# Reshaping a minibinder against an Aha1-like domain

A tryptophan on a short target helix, with a phenylalanine close by, is the landmark of this binding site. The target is the Activator of Hsp90 ATPase homologue 1/2-like C-terminal domain-containing protein from Rheinheimera, possibly a single domain of it. All structures and binding changes here come from computation, not laboratory measurement.

Target sequence: MVDSVLVQVRHLFRQPPTQVFDHWLAEHQAGRWMFATPHGRMHHLKLELAPNHQFRVTEQLQGRTWVHTGEYHQIHKPHLLLFSCTTSGTQPGRGEPDMVQMQFQSHPLGCELVLSHQTSGQWAPFRQQLIEGWTHIFAGLMAELNDREYQPGEILN

Starting 81-residue minibinder: MSERERRRRRVRRLIDRIDRLLDELEAQPDPDEDLVEELEEALLKVIFIGVALDYGDDPEKELEKEVEGVIERAERRIRRR

The predicted pose of the binder on its target:
């Protein structure tokens, strides 16, 4: 039996898929929104795209350092991203990585981003919180795309 | 005091207990890595509960019990040392 849960989030952007796609991958700006949480503080944020398309982002949350690492498995501009992600504290994660798919769909009003996040079944009771986390991340991306500077920890309404 | 306020205080206490346990483990020359990982996962879960309460949501109370169970098991393992 596979012990996993799938979360799906949809978000509408005013910009076309190409612009949303490119901004998600923009290395110098990704740290402002990619893993920001409402209560987290980004003290050292480095998005590294190594030759094998790996990334590493660090943040400070609740007085502790958290590390997000992963790998882009599929990059099909401007419509599809598929990547793995592991979040860990002082030790590297030991379980299966999470898998995230992002579909950037054309929409009459711009772009509808459909995100599918597969994670360990232990997070099933936290499904709503995972949805809200992604919604917050997309609010940050939307603010960047609309020329509003987004700071980590800021709640956008 | 409202139910939400009581839950927020409980969340804070759970966070404090996990922080103390992590501090104790980190002070050891050879800490139990599996236990550290479990406590760090529990810490993320209780932080999510706190954020949900701050947003006016009503997360299931079983989530707090799950975290408390992890804490109690960790306390027993540390005492056996």
């Amino acid at each position: 039996m596979v012990d996993s849960v799938l979360v799906q989030v949809r978000h509408l952007f005013r910009q076309p898929p190409t612009q949303v796609f490119d901004h998600w991958l923009a290395e110098h700006q990704a740290g402002r929104w990619m893993f920001a949480t409402p209560h987290g503080r980004m003290h050292h944020l480095k998005l590294e795209l190594a030759p094998n398309h790996q990334f590493r982002v660090t943040e400070q949350l609740q007085g502790r350092t958290w590390v997000h690492t992963g790998e882009y498995h599929q990059i099909h501009k401007p419509h599809l991203l598929l990547f793995s992600c592991t979040t860990s504290g002082t030790q590297p994660g030991r379980g299966e990585p999470d898998m995230v798919q992002m579909q950037f769909q054309s929409h009459p009003l711009g772009c509808e981003l459909v995100l599918s996040h597969q994670t360990s079944g232990q997070w099933a009771p936290f499904r709503q919180q995972l949805i809200e986390g992604w919604t917050h991340i997309f609010a940050g991306l939307m603010a960047e795309l609309n020329d509003r500077e987004y700071q980590p920890g800021e709640i956008l309404n | 005091m409202s139910e939400r306020e009581r839950r927020r205080r409980r969340v804070r206490r759970l966070i404090d207990r996990i922080d103390r346990l992590l501090d104790e483990l980190e002070a050891q020359p050879d800490p139990d890595e599996d236990l550290v990982e479990e406590l760090e996962e529990a810490l993320l879960k209780v932080i999510f509960i706190g954020v949900a309460l701050d947003y006016g949501d009503d997360p299931e109370k079983e989530l707090e019990k799950e975290v408390e169970g992890v804490i109690e098991r960790a306390e027993r393992r540390i005492r056996r040392r």

The binder's first helix faces target Q62 and R64, its second runs past target W66, W123 and F126, and its third touches target P125 and F126. Every substitution is in the binder, and each variant is compared with the parent sequence, the best design up to that point.

## Variant 1

What follows from K to A at position 45 and F to N at position 48?

Prediction: Computed binding drops sharply, and no reliable complex emerges. In the parent, both second-helix residues rest against target W123 and F126, and K45 hydrogen-bonds to target Q122. Smaller side chains probably leave this aromatic patch uncovered.

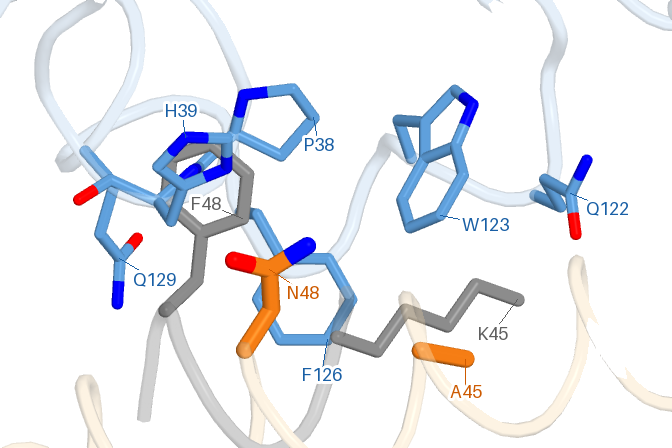
K to A at position 45 and F to N at position 48 near target W123 and F126, with old side chains gray, new ones orange and target residues blue. Each close-up shows one of several predicted models, with close polar atoms joined by dashes; the description keeps to bonds found in a majority of the models.

## Variant 2

How do E to A at position 37 and K to M at position 45 fare?

Prediction: They are favored by the calculation and enter the parent sequence. A37 gives up a hydrogen bond to the target's R94 backbone but touches Q91 and R94. M45 loses the hydrogen bond to target Q122 while still lying against Q122, W123 and F126. Methionine offers lysine's reach without its charge, which may suit these rings, though either substitution could be responsible.

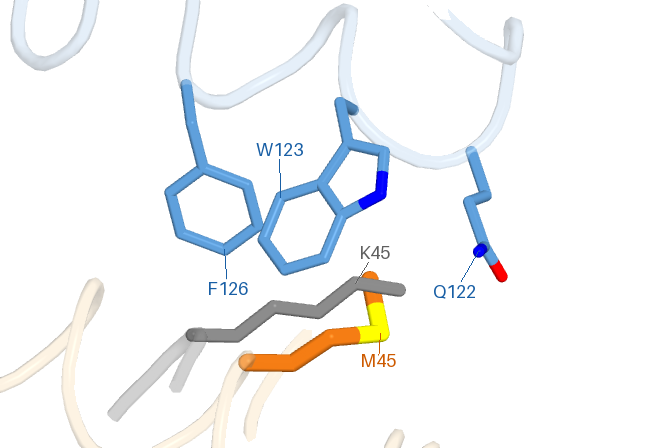
K to M at position 45 beside target Q122, W123 and F126.

## Variant 3

What about F to E at position 48 with Y to F at position 55?

Prediction: Affinity is expected to be far lower, with no dependable placement of the binder. The parent's F48 covers target W123 and F126, and Y55 meets target P38 and E132. Burying a carboxylate against aromatic rings seems a likelier cause than removing a hydroxyl.

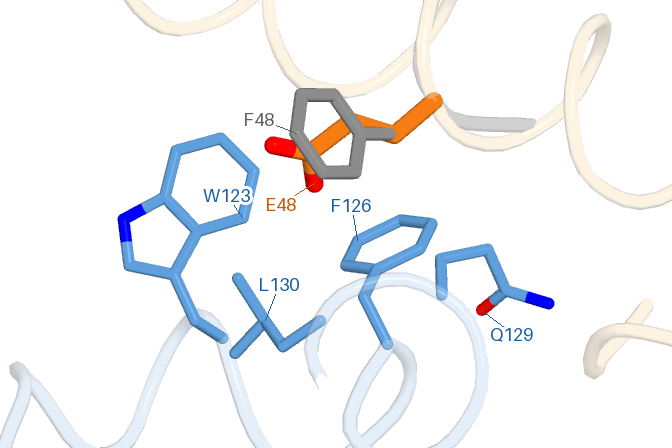
F to E at position 48, overlaid on the parent's pose, near target W123 and F126.

## Variant 4

What is the effect of D to K at position 23 and I to R at position 47?

Prediction: The pair is predicted to impair binding. R47 adds hydrogen bonds to target Q62 and the L61 backbone, but first-helix positions 23 and 19 lose their salt bridges to target R64. Those losses may outweigh the gains, which include a bridge from binder E40 to that arginine.

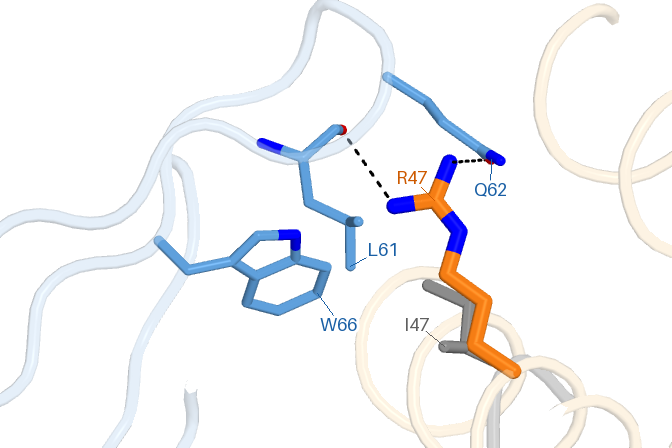
I to R at position 47 beside target L61, Q62 and W66.

## Variant 5

What happens with E to S at position 40 and M to A at position 45?

Prediction: This variant is strongly disfavored by the calculation, and its bound position is uncertain. The parent's E40 hydrogen-bonds to the target loop at T90 and Q91, while M45 reaches target W123 and F126. Both replacements are probably too short to do the same.

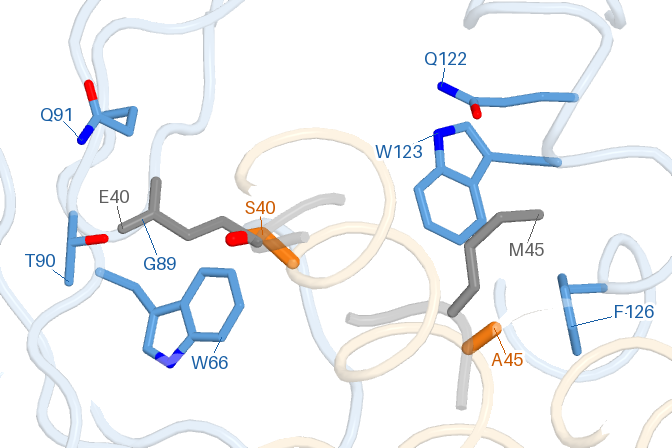
E to S at position 40 and M to A at position 45 near target T90, Q91, W123 and F126.

## Variant 6

How does the design respond to D to N at position 19 and E to L at position 33?

Prediction: Computed binding goes up, and both substitutions are kept. N19 replaces a salt bridge to target R64 with a neutral hydrogen bond. L33 lies against target Q91, as the glutamate did. Elsewhere, binder I15 gains contact with target Q62, and binder F48 with target L130, so the benefit may be partly indirect.

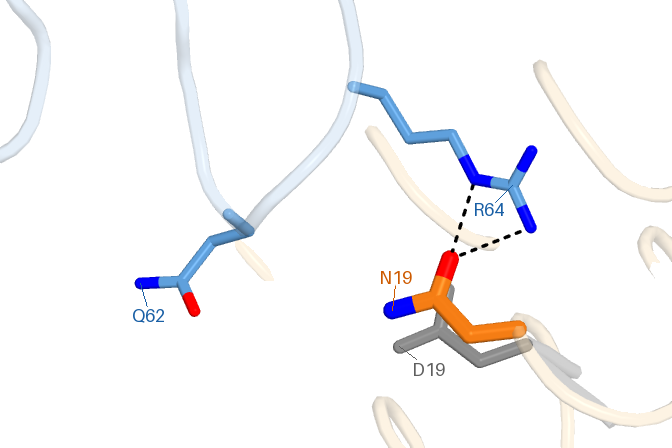
D to N at position 19 beside target Q62 and R64.

## Variant 7

What comes of L to F at position 22, E to Q at position 26 and L to N at position 44?

Prediction: Modelled affinity is far lower, without a trustworthy bound arrangement. In the parent, L22 and E26 engage target R64, and L44 sits against target W66 and W123. A polar amide probably suits those tryptophans poorly, but the changes near R64 could matter as much.

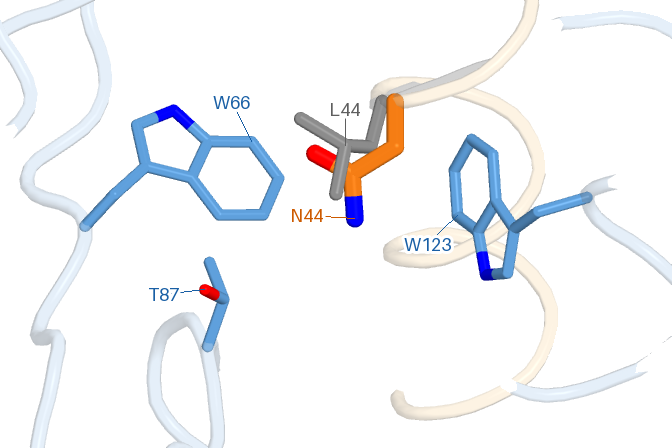
L to N at position 44, overlaid on the parent's pose, near target W66, T87 and W123.

## Variant 8

Where do E to R at position 26 and V to D at position 51 lead?

Prediction: Computed binding goes down. R26 puts a positive charge beside target R64, where there was a salt bridge. D51 still touches target H39, but aspartate is harder to strip of water than valine. Either could contribute.

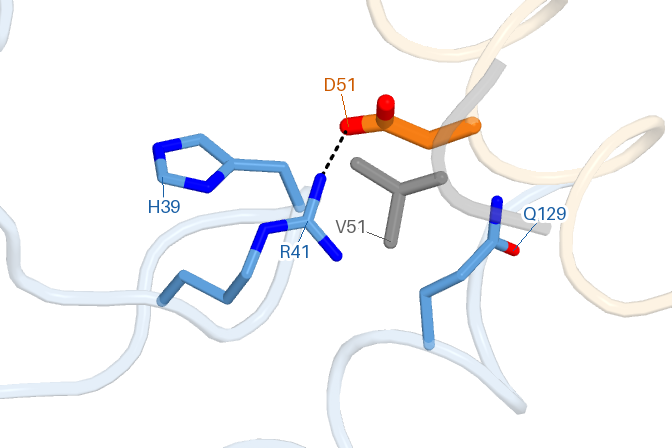
V to D at position 51 near target H39, R41 and Q129.

## Variant 9

What do R to Q at position 12 and Y to D at position 55 do?

Prediction: They are predicted to improve binding and pass into the parent sequence. Q12 hydrogen-bonds to target Q62, whereas the arginine had no lasting partner. D55 trades contact with target P38 and E132 for a hydrogen bond to target Q129. Together, these bonds may offset placing D55 near the negative E132.

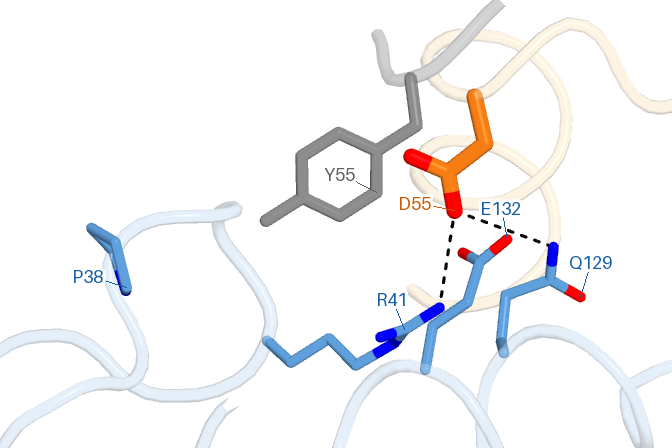
Y to D at position 55 near target P38, R41, Q129 and E132.

## Variant 10

How do A to W at position 37 and D to R at position 55 compare with the parent?

Prediction: The calculation disfavors them, although W37 hydrogen-bonds to the target's P92 backbone and R55 forms a salt bridge with target E132. Position 55 loses its bond to target Q129, and binder V36 and E40 lose contacts with target Q91. The bulky tryptophan may disturb the fit along that loop.

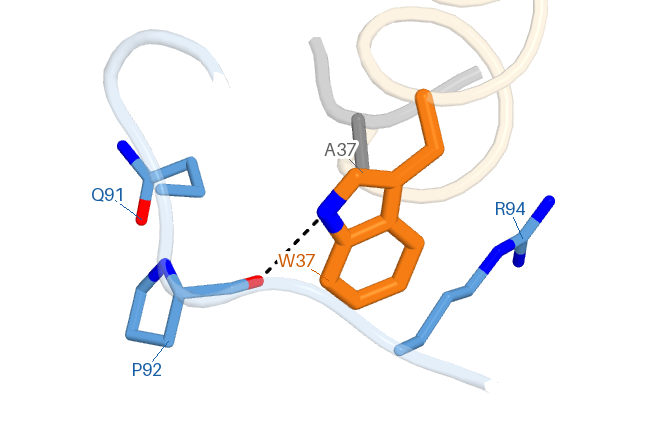
A to W at position 37 beside target Q91, P92 and R94.

## Variant 11

What results from L to K at position 22 and A to L at position 52?

Prediction: Computed binding falls steeply, and the binder shifts. K22 brings positive charge next to target R64, whose salt bridges to binder D23 and E26 disappear, suggesting repulsion. L52 only grazes target F126 and Q129, whereas alanine sat against Q129.

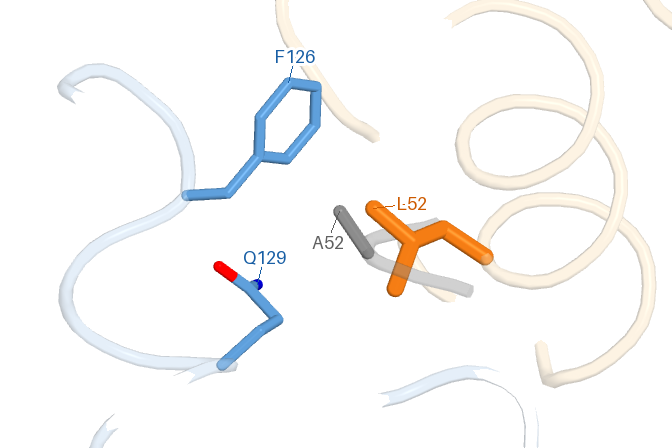
A to L at position 52 near target F126 and Q129.

## Variant 12

What about L to F at position 22 with V to A at position 36?

Prediction: Predicted affinity is much lower. F22 still lies on target R64 but may crowd it, since binder N19 loses a hydrogen bond and D23 a salt bridge there. The smaller A36 scarcely reaches target Q91, which valine contacted.

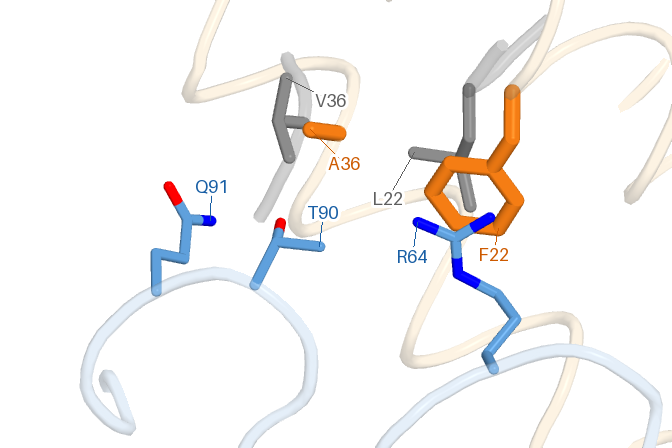
L to F at position 22 and V to A at position 36 near target R64, T90 and Q91.

## Variant 13

How do Q to N at position 12 and A to V at position 52 fare?

Prediction: They are predicted to impair binding. N12, a carbon shorter, no longer hydrogen-bonds to target Q62, and binder I15 also loses touch with it. V52 adds contact with target F126, apparently without compensating.

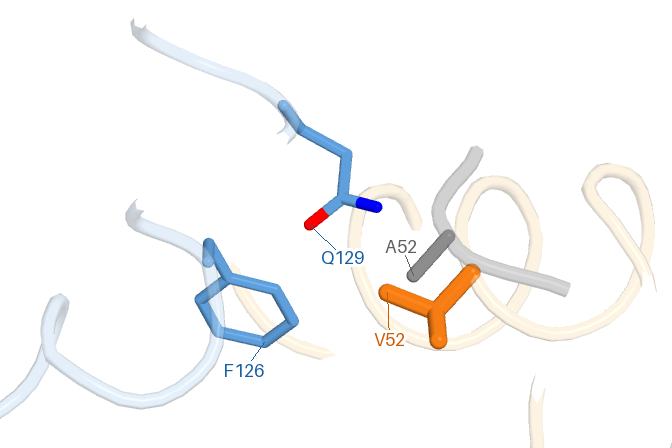
A to V at position 52 beside target F126 and Q129.

## Variant 14

What follows from E to L at position 40 and D to A at position 57?

Prediction: The pair is heavily disfavored by the calculation. L40 touches target W66 and G89 but cannot reproduce glutamate's hydrogen bonds to target T90 and Q91. In the binder's loop, A57 loses the bond to target Q129. Nonpolar contact appears a poor replacement for these polar links.

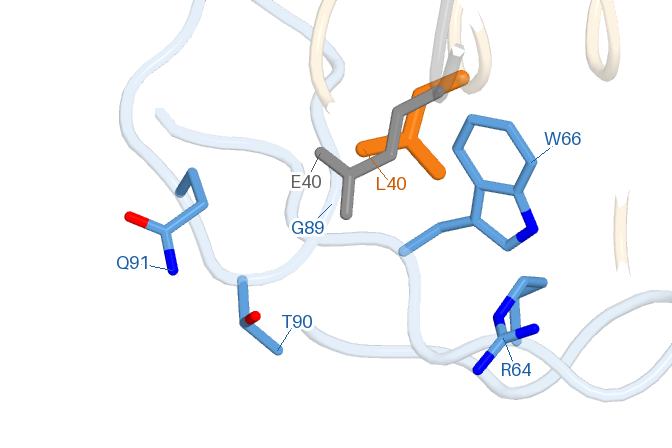
E to L at position 40 near target W66, G89, T90 and Q91.

## Variant 15

What is the effect of L to D at position 22 and L to F at position 44?

Prediction: Computed binding goes far down. D22 gains a salt bridge to target R64, and F44 touches target T87 as well as W66 and W123, so the new contacts do not explain the result. The binder does shift, perhaps to accommodate the larger ring.

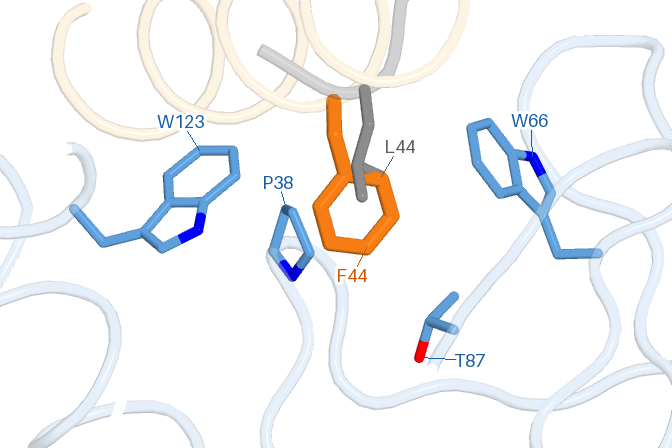
L to F at position 44 near target W66, T87 and W123.

## Variant 16

What happens with V to I at position 36, L to M at position 43 and F to M at position 48?

Prediction: Predicted affinity is higher, and this becomes the parent sequence. I36 stays on target Q91, and M43 keeps target W66 while leaving R64. M48 retains target W123 and F126 and also reaches P38 and Q129. A flexible nonpolar chain may follow this surface better than a rigid ring, though its contribution is not isolated.

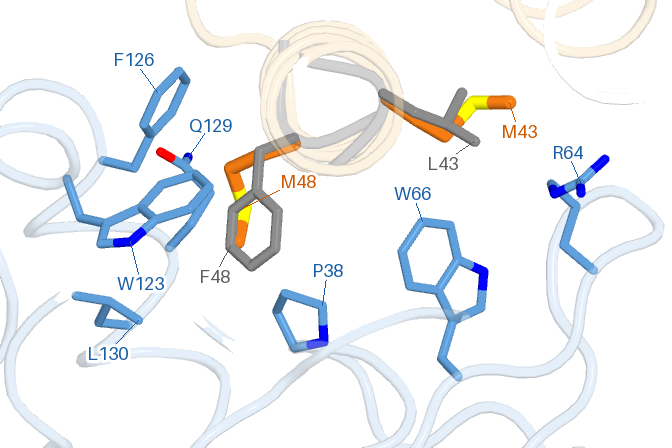
L to M at position 43 and F to M at position 48 near target P38, W66, W123 and F126.

## Variant 17

Where do N to D at position 19, M to E at position 45 and I to A at position 47 lead?

Prediction: Computed binding declines. D19 restores a salt bridge to target R64, but E45 keeps only target W123, and A47 no longer reaches target L61 or Q62. Reduced nonpolar coverage is a plausible cause.

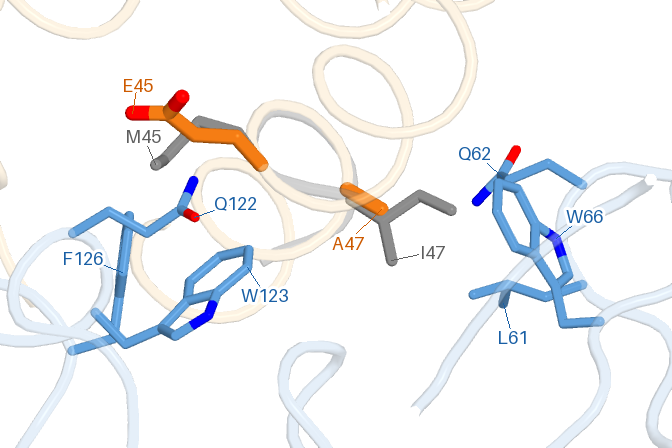
M to E at position 45 and I to A at position 47 near target L61, Q62, W123 and F126.

## Variant 18

What do R to K at position 8 and L to K at position 63 do?

Prediction: Computed affinity is essentially unchanged, and the parent sequence stays. Neither residue at position 8 holds a target contact. On the third helix, K63 preserves contact with target P125 and F126 and hydrogen-bonds to the Q122 backbone. Losses elsewhere, including binder Q12's bond to target Q62, may cancel that gain.

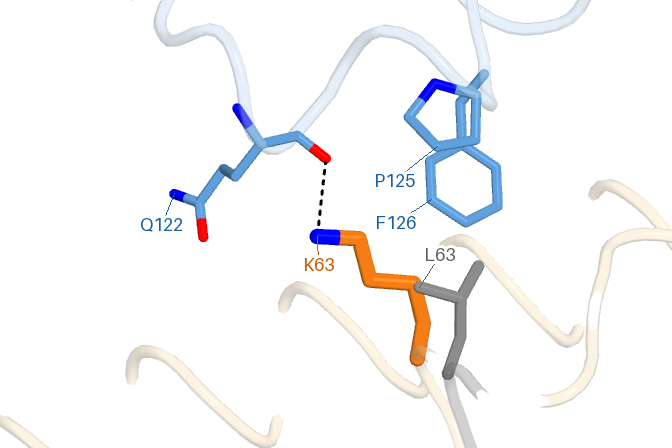
L to K at position 63 beside target Q122, P125 and F126.

## What this target wants from a binder

The best design is variant 16, which also carries the substitutions of variants 2, 6 and 9. Its predicted affinity is far higher than the starting design's, and its interface is modelled with confidence.

Final sequence: MSERERRRRRVQRLIDRINRLLDELEAQPDPDLDLIAELEEAMLMVIMIGVALDDGDDPEKELEKEVEGVIERAERRIRRR

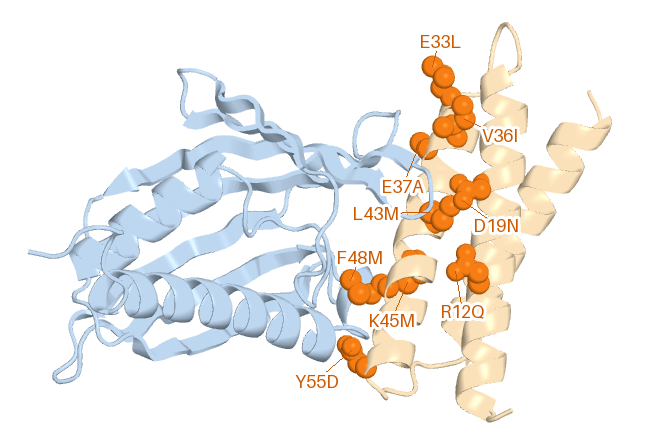
The final complex, with the target pale blue, the binder pale orange and side chains that differ from the start as orange spheres.

Because substitutions come in groups, preferences at single positions are inferences. The predictions favor a nonpolar face on the binder's second helix: methionine at 43 and leucine at 44 against target W66, methionines at 45 and 48 over target W123 and F126, and isoleucine at 47 against target L61.

Around that face, they favor glutamate at 40 to hydrogen-bond with the target's T90 and Q91 loop. Target R64 is best met by asparagine at 19, leucine at 22 and acidic residues at 23 and 26. Glutamine at 12 suits target Q62, and aspartates at 55 and 57 suit target Q129.

The predictions disfavor positive charge beside target R64, short or acidic side chains on the nonpolar face, and added bulk at binder positions 22, 37, 44 and 52. They also caution against gaining a salt bridge or hydrogen bond at the expense of the surrounding fit.